# Editing a nanobody against a CinA family protein

The target was a CinA family protein from Pseudomonadota: MLKKNKIKVAVAESCTGGLISYNLTKISGASKYFMTGIVSYSNKSKIELLKVRQRTLTKYGSVSPETCKEMCKNLLKITKSNIAISVTGVAGPDGGTKKKPIGLVYIGICSKKNLEIIKFNFNKKDSIIKKKLFPHISRGID

The starting binder was this nanobody: QVQLQESGGGLVQAGGSLRLSCAASGSDVSIYEMGWYRQAPGKQREFVAISDPEISGYAGSVKGRFTISRDNAKNTVYLQMNSLEPEDTAVYYCNVDTGTEDYWGQGTQVTVSA

Predicted structure:
């Protein structure tokens, strides 16, 4: 699907540390669709590289649908890709709270026409991003 | 300075539809990000949909069933909710983000019965 339509994909990661980019690039022919992977682990990098507003980070935190939305919307514009994917979450072992526990992850999928924000709560499944993400990518291309 | 008034909530059977409206007054909101959030009893508020001049976006749980739209002449944003499920039961809130201020409506109750 990605190869046939000359679709270009960019990824902005945080808690996944490059895992999404790795899985996309290990497919044969990845250079035809994969443009950019950015790991924006700090709030400063989200602001400077991805143009996330300081107000959004202050008000909603780095792990929120609002921050996730800005990460992928802005990445789409910055890279001029057809699809931008963003991931932000609480990976642990530190950093969890009752409102934002360890294992909370937001994934954004953005094109010019559509944006989707998907909430996950991981307790025991480190491969769930692969199972959930790839069907949404295929659907977004169509 | 912006005031938001939601309407259109109510009780509906599963599989049914509702259309929520959010009328803004006090300022023209056509250039701002507007959105819908919801809060079920005992849960945190969660994102449902957003609209800004460039894009509409949805939570994965409502994509394909809900549609956000605007009528800028009426300074109003809508949420068309189709194929409603009991899990959609919540108070729905309208939001305007001006970049410097957030404005929220009072909320409208949506109840979906089995």
């Amino acid at each position: 699907m990605l190869k046939k339509n000359k679709i270009k994909v960019a990824v902005a990661e945080s808690c996944t540390g490059g895992l999404i980019s790795y899985n996309l690039t290990k497919i044969s022919g990845a250079s035809k669709y994969f443009m950019t992977g950015i790991v924006s682990y700090s709030n400063k990098s989200k602001i400077e590289l991805l143009k996330v507003r300081q107000r959004t980070l202050t008000k909603y935190g780095s792990v929120s649908p609002e921050t996730c939305k800005e990460m992928c919307k802005n990445l789409l514009k910055i890279t001029k890709s057809n699809i931008a994917i963003s991931v932000t979450g609480v990976a642990g072992p530190d950093g969890g709270t009752k409102k934002k526990p360890i294992g909370l992850v937001y994934i954004g999928i953005c094109s010019k026409k559509n944006l989707e924000i998907i909430k996950f709560n991981f307790n025991k499944k480190d491969s769930i991003i692969k199972k959930k993400l790839f069907p949404h990518i295929s659907r977004g291309i169509d | 300075q912006v005031q938001l008034q939601e309407s259109g909530g109510g009780l509906v059977q599963a599989g049914g539809s509702l259309r929520l409206s959010c009328a803004a007054s006090g300022s023209d909101v056509s250039i701002y990000e507007m959105g819908w959030y919801r809060q079920a009893p005992g849960k945190q508020r969660e994102f449902v949909a957003i609209s800004d001049p460039e894009i509409s976006g949805y939570a994965g749980s409502v994509k394909g069933r809900f549609t956000i739209s605007r009528d800028n002449a009426k300074n109003t944003v809508y949420l068309q909710m189709n194929s409603l499920e009991p899990e959609d039961t919540a108070v729905y809130y309208c939001n305007v983000d001006t970049g410097t201020e957030d404005y929220w409506g009072q909320g409208t109750q949506v109840t979906v019965s089995a």

The site spanned a target strand around Leu115 and Ile117, a helical surface carrying Glu66, Lys69 and Lys73, and a basic patch formed by Arg53, Arg55 and Lys59. The binder's CDR2 loop ran along the strand, making backbone hydrogen bonds, while Asp97 and Asp102 in its CDR3 formed salt bridges with the patch.

All structures here, and every gain, loss or tie, were computed rather than measured. Residues are numbered sequentially along each chain, without an antibody scheme. Each variant was built on and compared with the best design so far, called the reference.

## 1. Glu54→Asp and Ser56→Arg

With Glu54→Asp and Ser56→Arg in CDR2, computed binding went up. The shorter Asp54 gave up a salt bridge to target Lys77 and only brushed Lys112 and Lys113. Arg56 kept serine's backbone hydrogen bond to target Leu115 and added one to Lys113. Longer backbone pairing may explain the gain, though neither edit was tested alone. Both entered the reference.

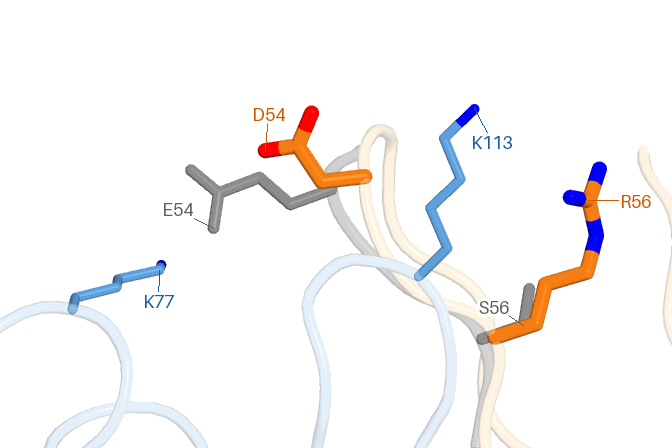
Ser56→Arg and Glu54→Asp, with old side chains in gray, new ones in orange, and target Lys77 and Lys113 in blue. The close-ups each come from a single predicted structure, whose polar contacts are dashed; only those that persist from model to model count as bonds in the text.

## 2. Thr100→Ser and Asp102→Ile

The CDR3 edits Thr100→Ser and Asp102→Ile were predicted to weaken binding. Ser100 lost threonine's faint contact with target Arg55. Ile102 rested against target Tyr60 but could not replace aspartate's salt bridges to Arg55 and Lys59. The lost charge may have contributed, and the reference stayed unchanged.

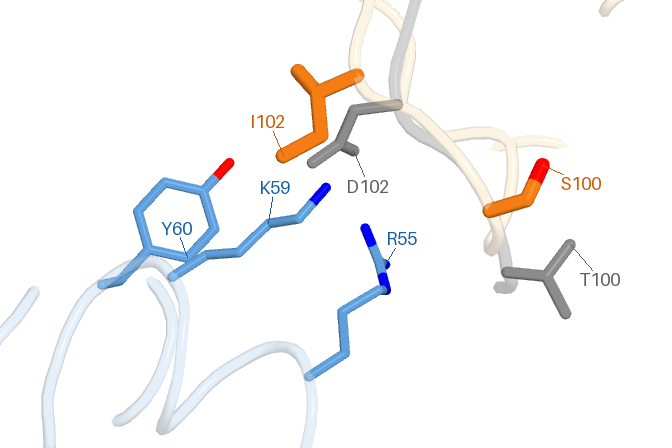
Asp102→Ile and Thr100→Ser beside target Arg55, Lys59 and Tyr60.

## 3. Arg56→Ser and Asp97→Ser

Combining Arg56→Ser with Asp97→Ser sent computed binding sharply down. The variant could not be placed reliably on the target, so its contacts were unknown. In the reference, Arg56 had paired with the backbone of target Lys113 and Leu115, and Asp97 had formed salt bridges with target Arg53 and Arg55. Because the starting design had accommodated Ser56, losing Asp97 seemed the likelier cause.

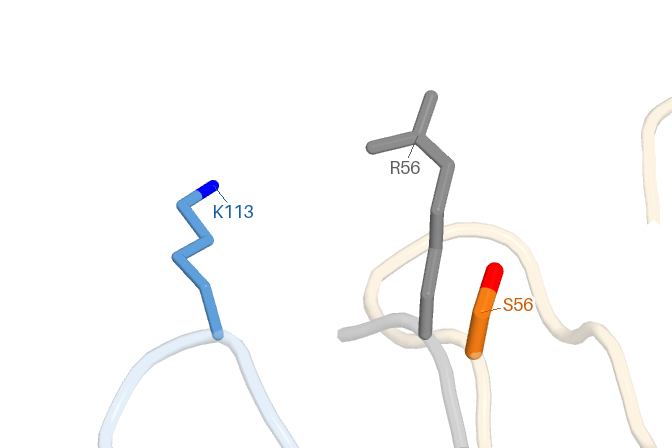
Arg56→Ser beside target Lys113.

## 4. Asp97→Trp and Asp102→Trp

Asp97→Trp together with Asp102→Trp was expected to hurt binding badly. No dependable model of the complex emerged. These edits removed the carboxylates that had engaged target Arg53, Arg55 and Lys59 and put large neutral rings in their place. Lost charge pairing, crowding or both could have been responsible.

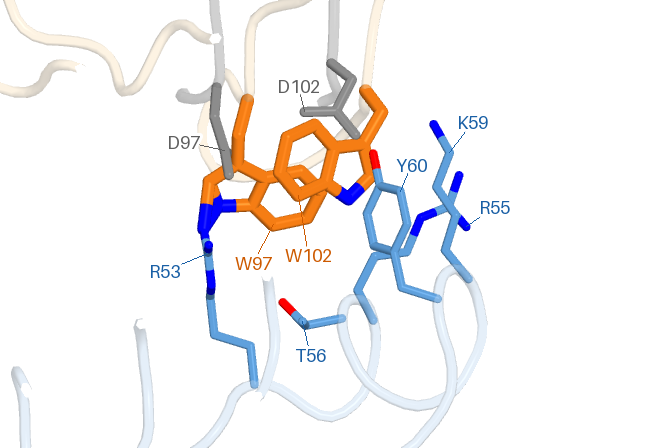
Asp102→Trp and Asp97→Trp among target Arg53, Arg55, Thr56, Lys59 and Tyr60.

## 5. Arg56→Asp and Asp97→Ser

After Arg56→Asp and Asp97→Ser, computed binding fell steeply. The binder's position was too uncertain to show whether Asp56 kept the backbone bonds to target Lys113 and Leu115. This variant shared Ser97 with variant 3, which again suggested that the salt bridges to target Arg53 and Arg55 mattered.

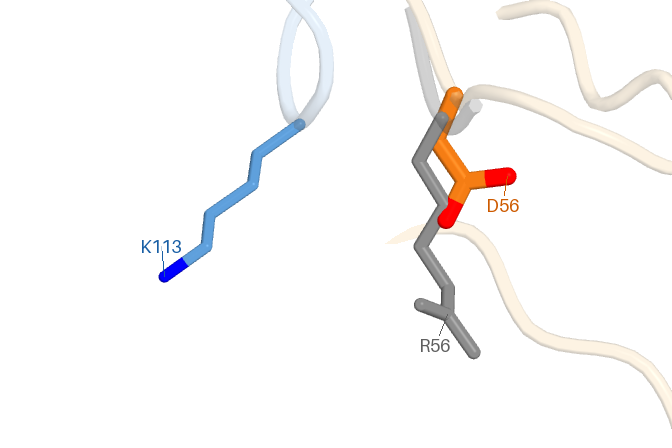
Arg56→Asp next to target Lys113.

## 6. Asp97→Tyr and Asp102→Ser

The pair Asp97→Tyr and Asp102→Ser was predicted to weaken binding greatly. It gave no trustworthy bound structure. Tyrosine and serine can form hydrogen bonds, but neither offers a negative charge to target Arg53, Arg55 or Lys59. Small and large replacements at binder position 97 had now fared alike, pointing to charge more than size, although each came with another edit.

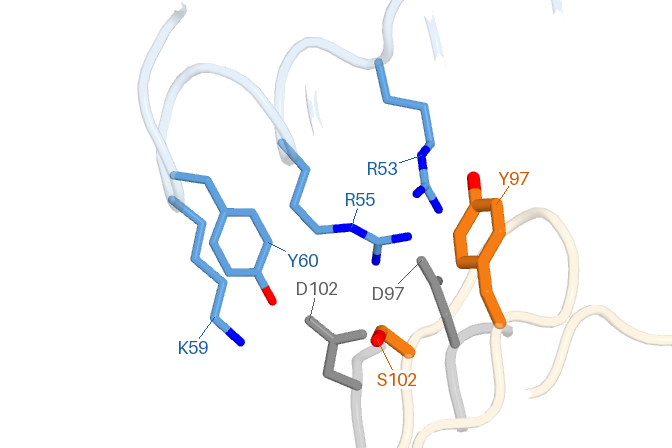
Asp97→Tyr and Asp102→Ser with target Arg53, Arg55, Lys59 and Tyr60.

## 7. Ile55→Ser

On its own, Ile55→Ser in CDR2 drove computed binding far down. Ile55 had nestled against target Lys73, Lys113, Asn114 and Leu115, whereas the serine variant had no clear placement. Lysines carry long hydrocarbon stems beneath their charged tips, so together with leucine they can form a greasy surface. Serine was probably too small and polar to cover it.

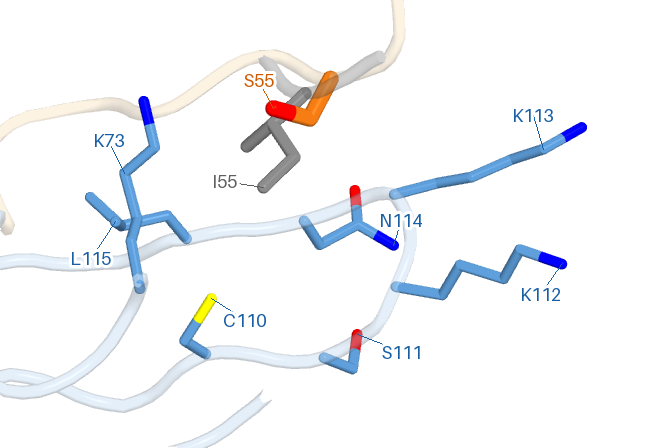
Ile55→Ser laid onto the reference pose, with target Lys73 and Cys110 through Leu115.

## 8. Gly99→Arg and Asp102→Lys

Introducing Gly99→Arg and Asp102→Lys was expected to hurt binding. Gly99 had made a backbone hydrogen bond to target Arg53, which Arg99 merely grazed. Lys102 hydrogen-bonded to target Tyr60, but the salt bridges to Arg55 and Lys59 were gone. Adding positive charges opposite a positive patch plausibly worked against the pair, and neither edit was kept.

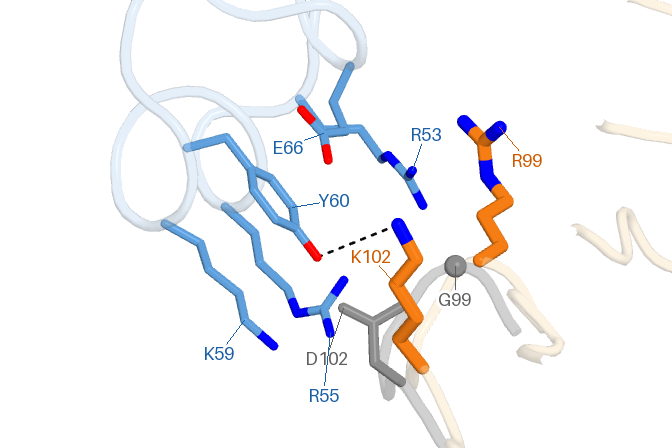
Asp102→Lys and Gly99→Arg near target Arg53, Arg55, Lys59, Tyr60 and Glu66.

## 9. Ile50→Val and Ile55→Met

The CDR2 edits Ile50→Val and Ile55→Met were predicted to strengthen binding. Ile50 had leaned on target Lys69, while the smaller Val50 only skimmed Lys69 and Leu115. Met55 kept isoleucine's contacts with target Lys73, Lys113 and Leu115 and reached Cys110 in place of Asn114. Its longer, flexible side chain may have fitted this surface better, though the edits were not separated. Both were carried into the new reference.

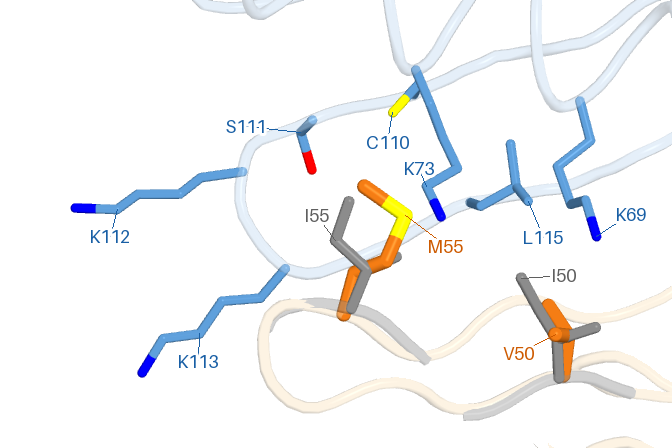
Ile55→Met and Ile50→Val with target residues including Lys69, Lys73, Cys110, Lys113 and Leu115.

## 10. Gly57→Ser and Asp102→Ile

With Gly57→Ser and Asp102→Ile, computed binding dropped a long way. The new contacts could not be assigned with confidence. In the reference, Gly57 had lightly touched target Leu115, while Asp102 had salt-bridged to target Arg55 and Lys59 and hydrogen-bonded to Tyr60. Ile102 had accompanied a milder loss in variant 2, so suspicion fell on adding a side chain at binder position 57.

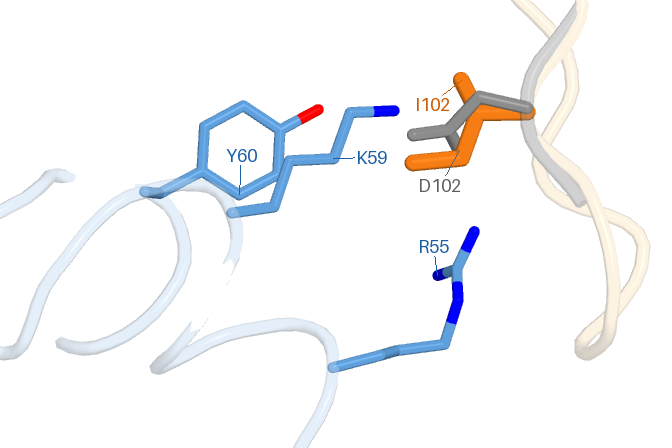
Asp102→Ile laid onto the reference pose, beside target Arg55, Lys59 and Tyr60.

## 11. Met55→Ser and Arg56→Val

Met55→Ser combined with Arg56→Val was predicted to weaken binding severely. The model found no convincing arrangement, leaving the fate of the backbone bonds at binder position 56 unknown. Serine lacks the nonpolar reach that had let Met55 contact target Lys73, Cys110, Lys113 and Leu115. Given variant 7, that loss could have been enough.

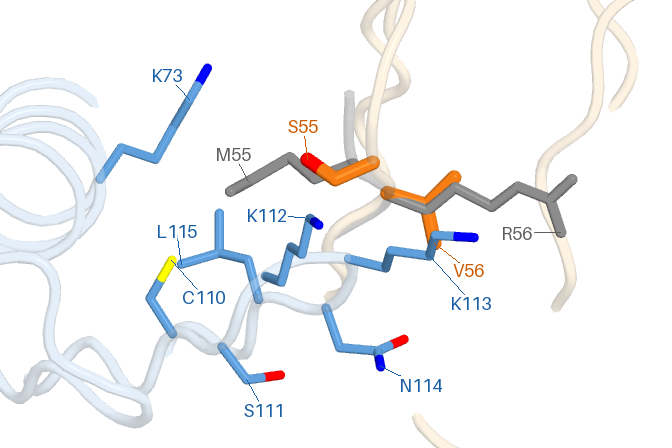
Met55→Ser and Arg56→Val laid onto the reference pose, with target Lys73 and Cys110 through Leu115.

## 12. Arg56→Val and Asp102→Ile

Pairing Arg56→Val with Asp102→Ile left computed binding about the same, and the reference stood. Val56 preserved the backbone hydrogen bonds to target Lys113 and Leu115, so these did not require arginine. Ile102 traded aspartate's salt bridges and hydrogen bond for close contact with target Lys59 and Tyr60. Either that packing compensated here or valine offset a loss; the contacts did not settle which.

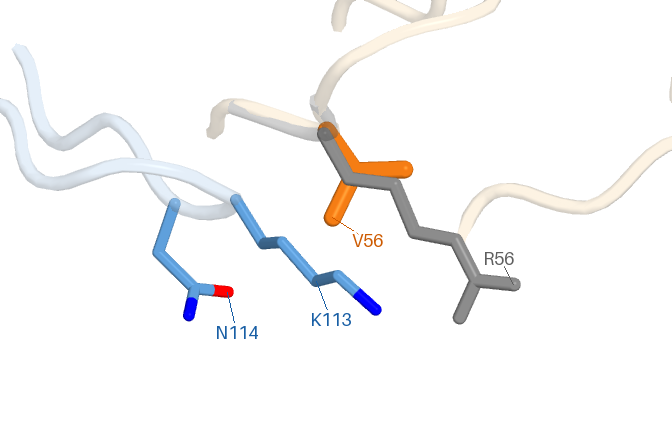
Arg56→Val alongside target Lys113 and Asn114.

## 13. Thr100→Ser

On its own, Thr100→Ser was expected to help binding, and it joined the reference. Serine is threonine minus a methyl group, and both made only glancing contact with target Arg55, so the contacts did not explain the gain. The result suggested that Ile102 had caused the loss in variant 2, although the reference had changed since then.

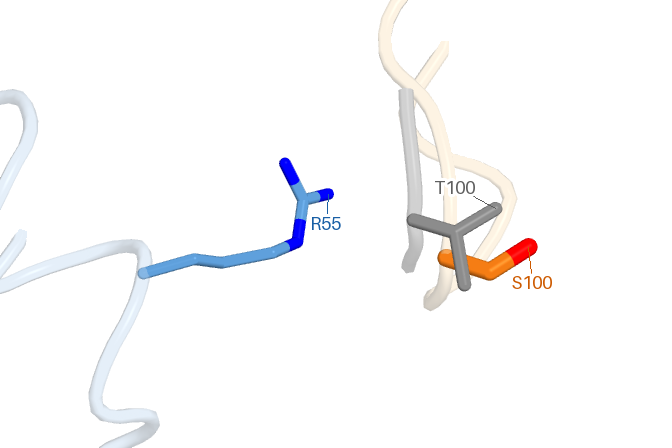
Thr100→Ser near target Arg55.

## 14. Gly99→Gln

After Gly99→Gln, computed binding was essentially unchanged. Gln99 retained glycine's backbone hydrogen bonds to target Arg53 and Arg55 and added a side-chain bond to Arg53. That bond may only have repaid the cost of pulling a flexible polar group away from water. The reference kept Gly99.

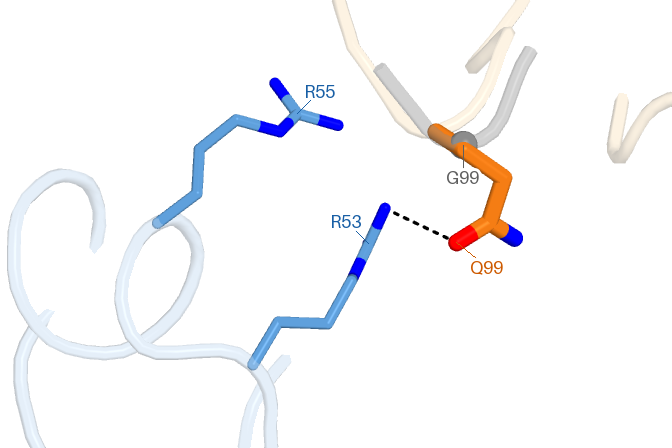
Gly99→Gln with target Arg53 and Arg55.

## 15. Gly57→Asp and Glu101→Lys

Gly57→Asp plus Glu101→Lys was expected to hurt binding heavily. The variant's bound structure remained unresolved. Both original residues had made only marginal contacts, Gly57 with target Leu115 and Glu101 with target Arg55. Lys101 might have been repelled by the basic patch, but this variant also shared the loss of Gly57 with variant 10.

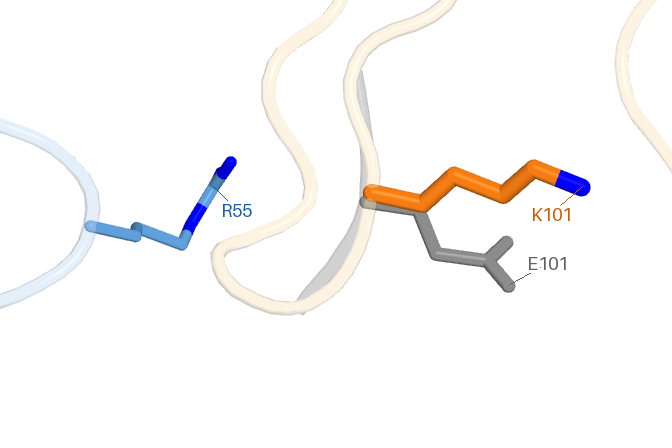
Glu101→Lys laid onto the reference pose, beside target Arg55.

## 16. Gly57→Met

The single edit Gly57→Met took computed binding sharply down. No reliable complex showed what replaced glycine's slight contact with target Leu115. Every variant that replaced Gly57 had fared poorly, and this one isolated the position. The glycine lay between binder Arg56 and Tyr58, both paired with the target backbone, so a side chain there may have crowded the interface or distorted that pairing.

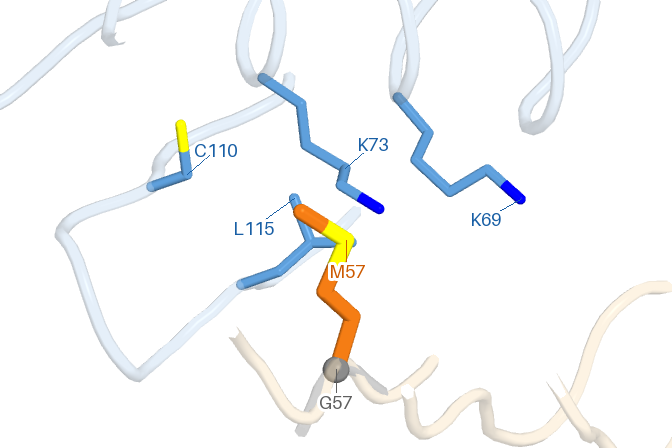
Gly57→Met laid onto the reference pose, among target Lys69, Lys73, Cys110 and Leu115.

## The final design

The best design overall was variant 13: QVQLQESGGGLVQAGGSLRLSCAASGSDVSIYEMGWYRQAPGKQREFVAVSDPDMRGYAGSVKGRFTISRDNAKNTVYLQMNSLEPEDTAVYYCNVDTGSEDYWGQGTQVTVSA

It carried Ile50→Val, Glu54→Asp, Ile55→Met, Ser56→Arg and Thr100→Ser. Its computed binding was far better than that of the starting design, and its interface was predicted with moderate confidence.

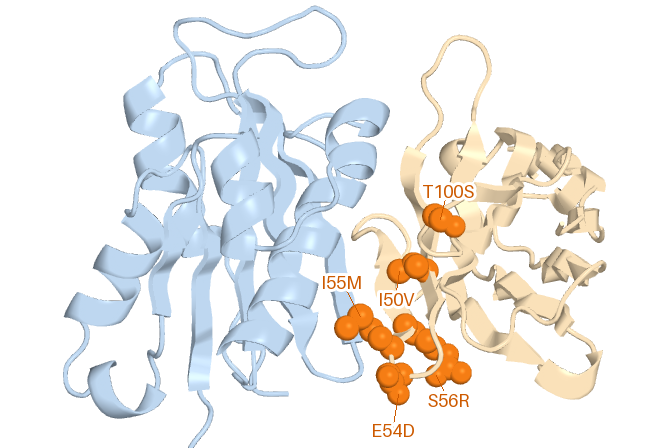
The final complex, with the target in pale blue, the binder in pale orange and side chains that differ from the start as orange spheres.

## What this target wants from a binder

The predictions favored backbone pairing between binder positions 56, 58 and 60 and target Lys113, Leu115 and Ile117. Arginine and valine both supported it at binder position 56, whereas position 57 called for glycine. Position 55 favored a sizeable hydrophobic side chain, with methionine in the best design.

Opposite the target's basic patch, the predictions favored an acidic CDR3. Binder Asp97 looked especially important, though it was never edited alone, while Asp102 was a sound default that gave way to isoleucine in one combination. Serine was preferred over threonine at position 100, and glycine or glutamine served at 99.

Several unedited binder residues completed the modelled interface. Glu33 and Asp52 met the target's helical lysines, Tyr37 hydrogen-bonded to target Glu66, Phe47 covered target Pro65 and Ile117, and Lys63 paired with target Glu116.

The predictions argued against serine at binder position 55, replacing Gly57, removing the charge at 97, and adding positive charges to CDR3.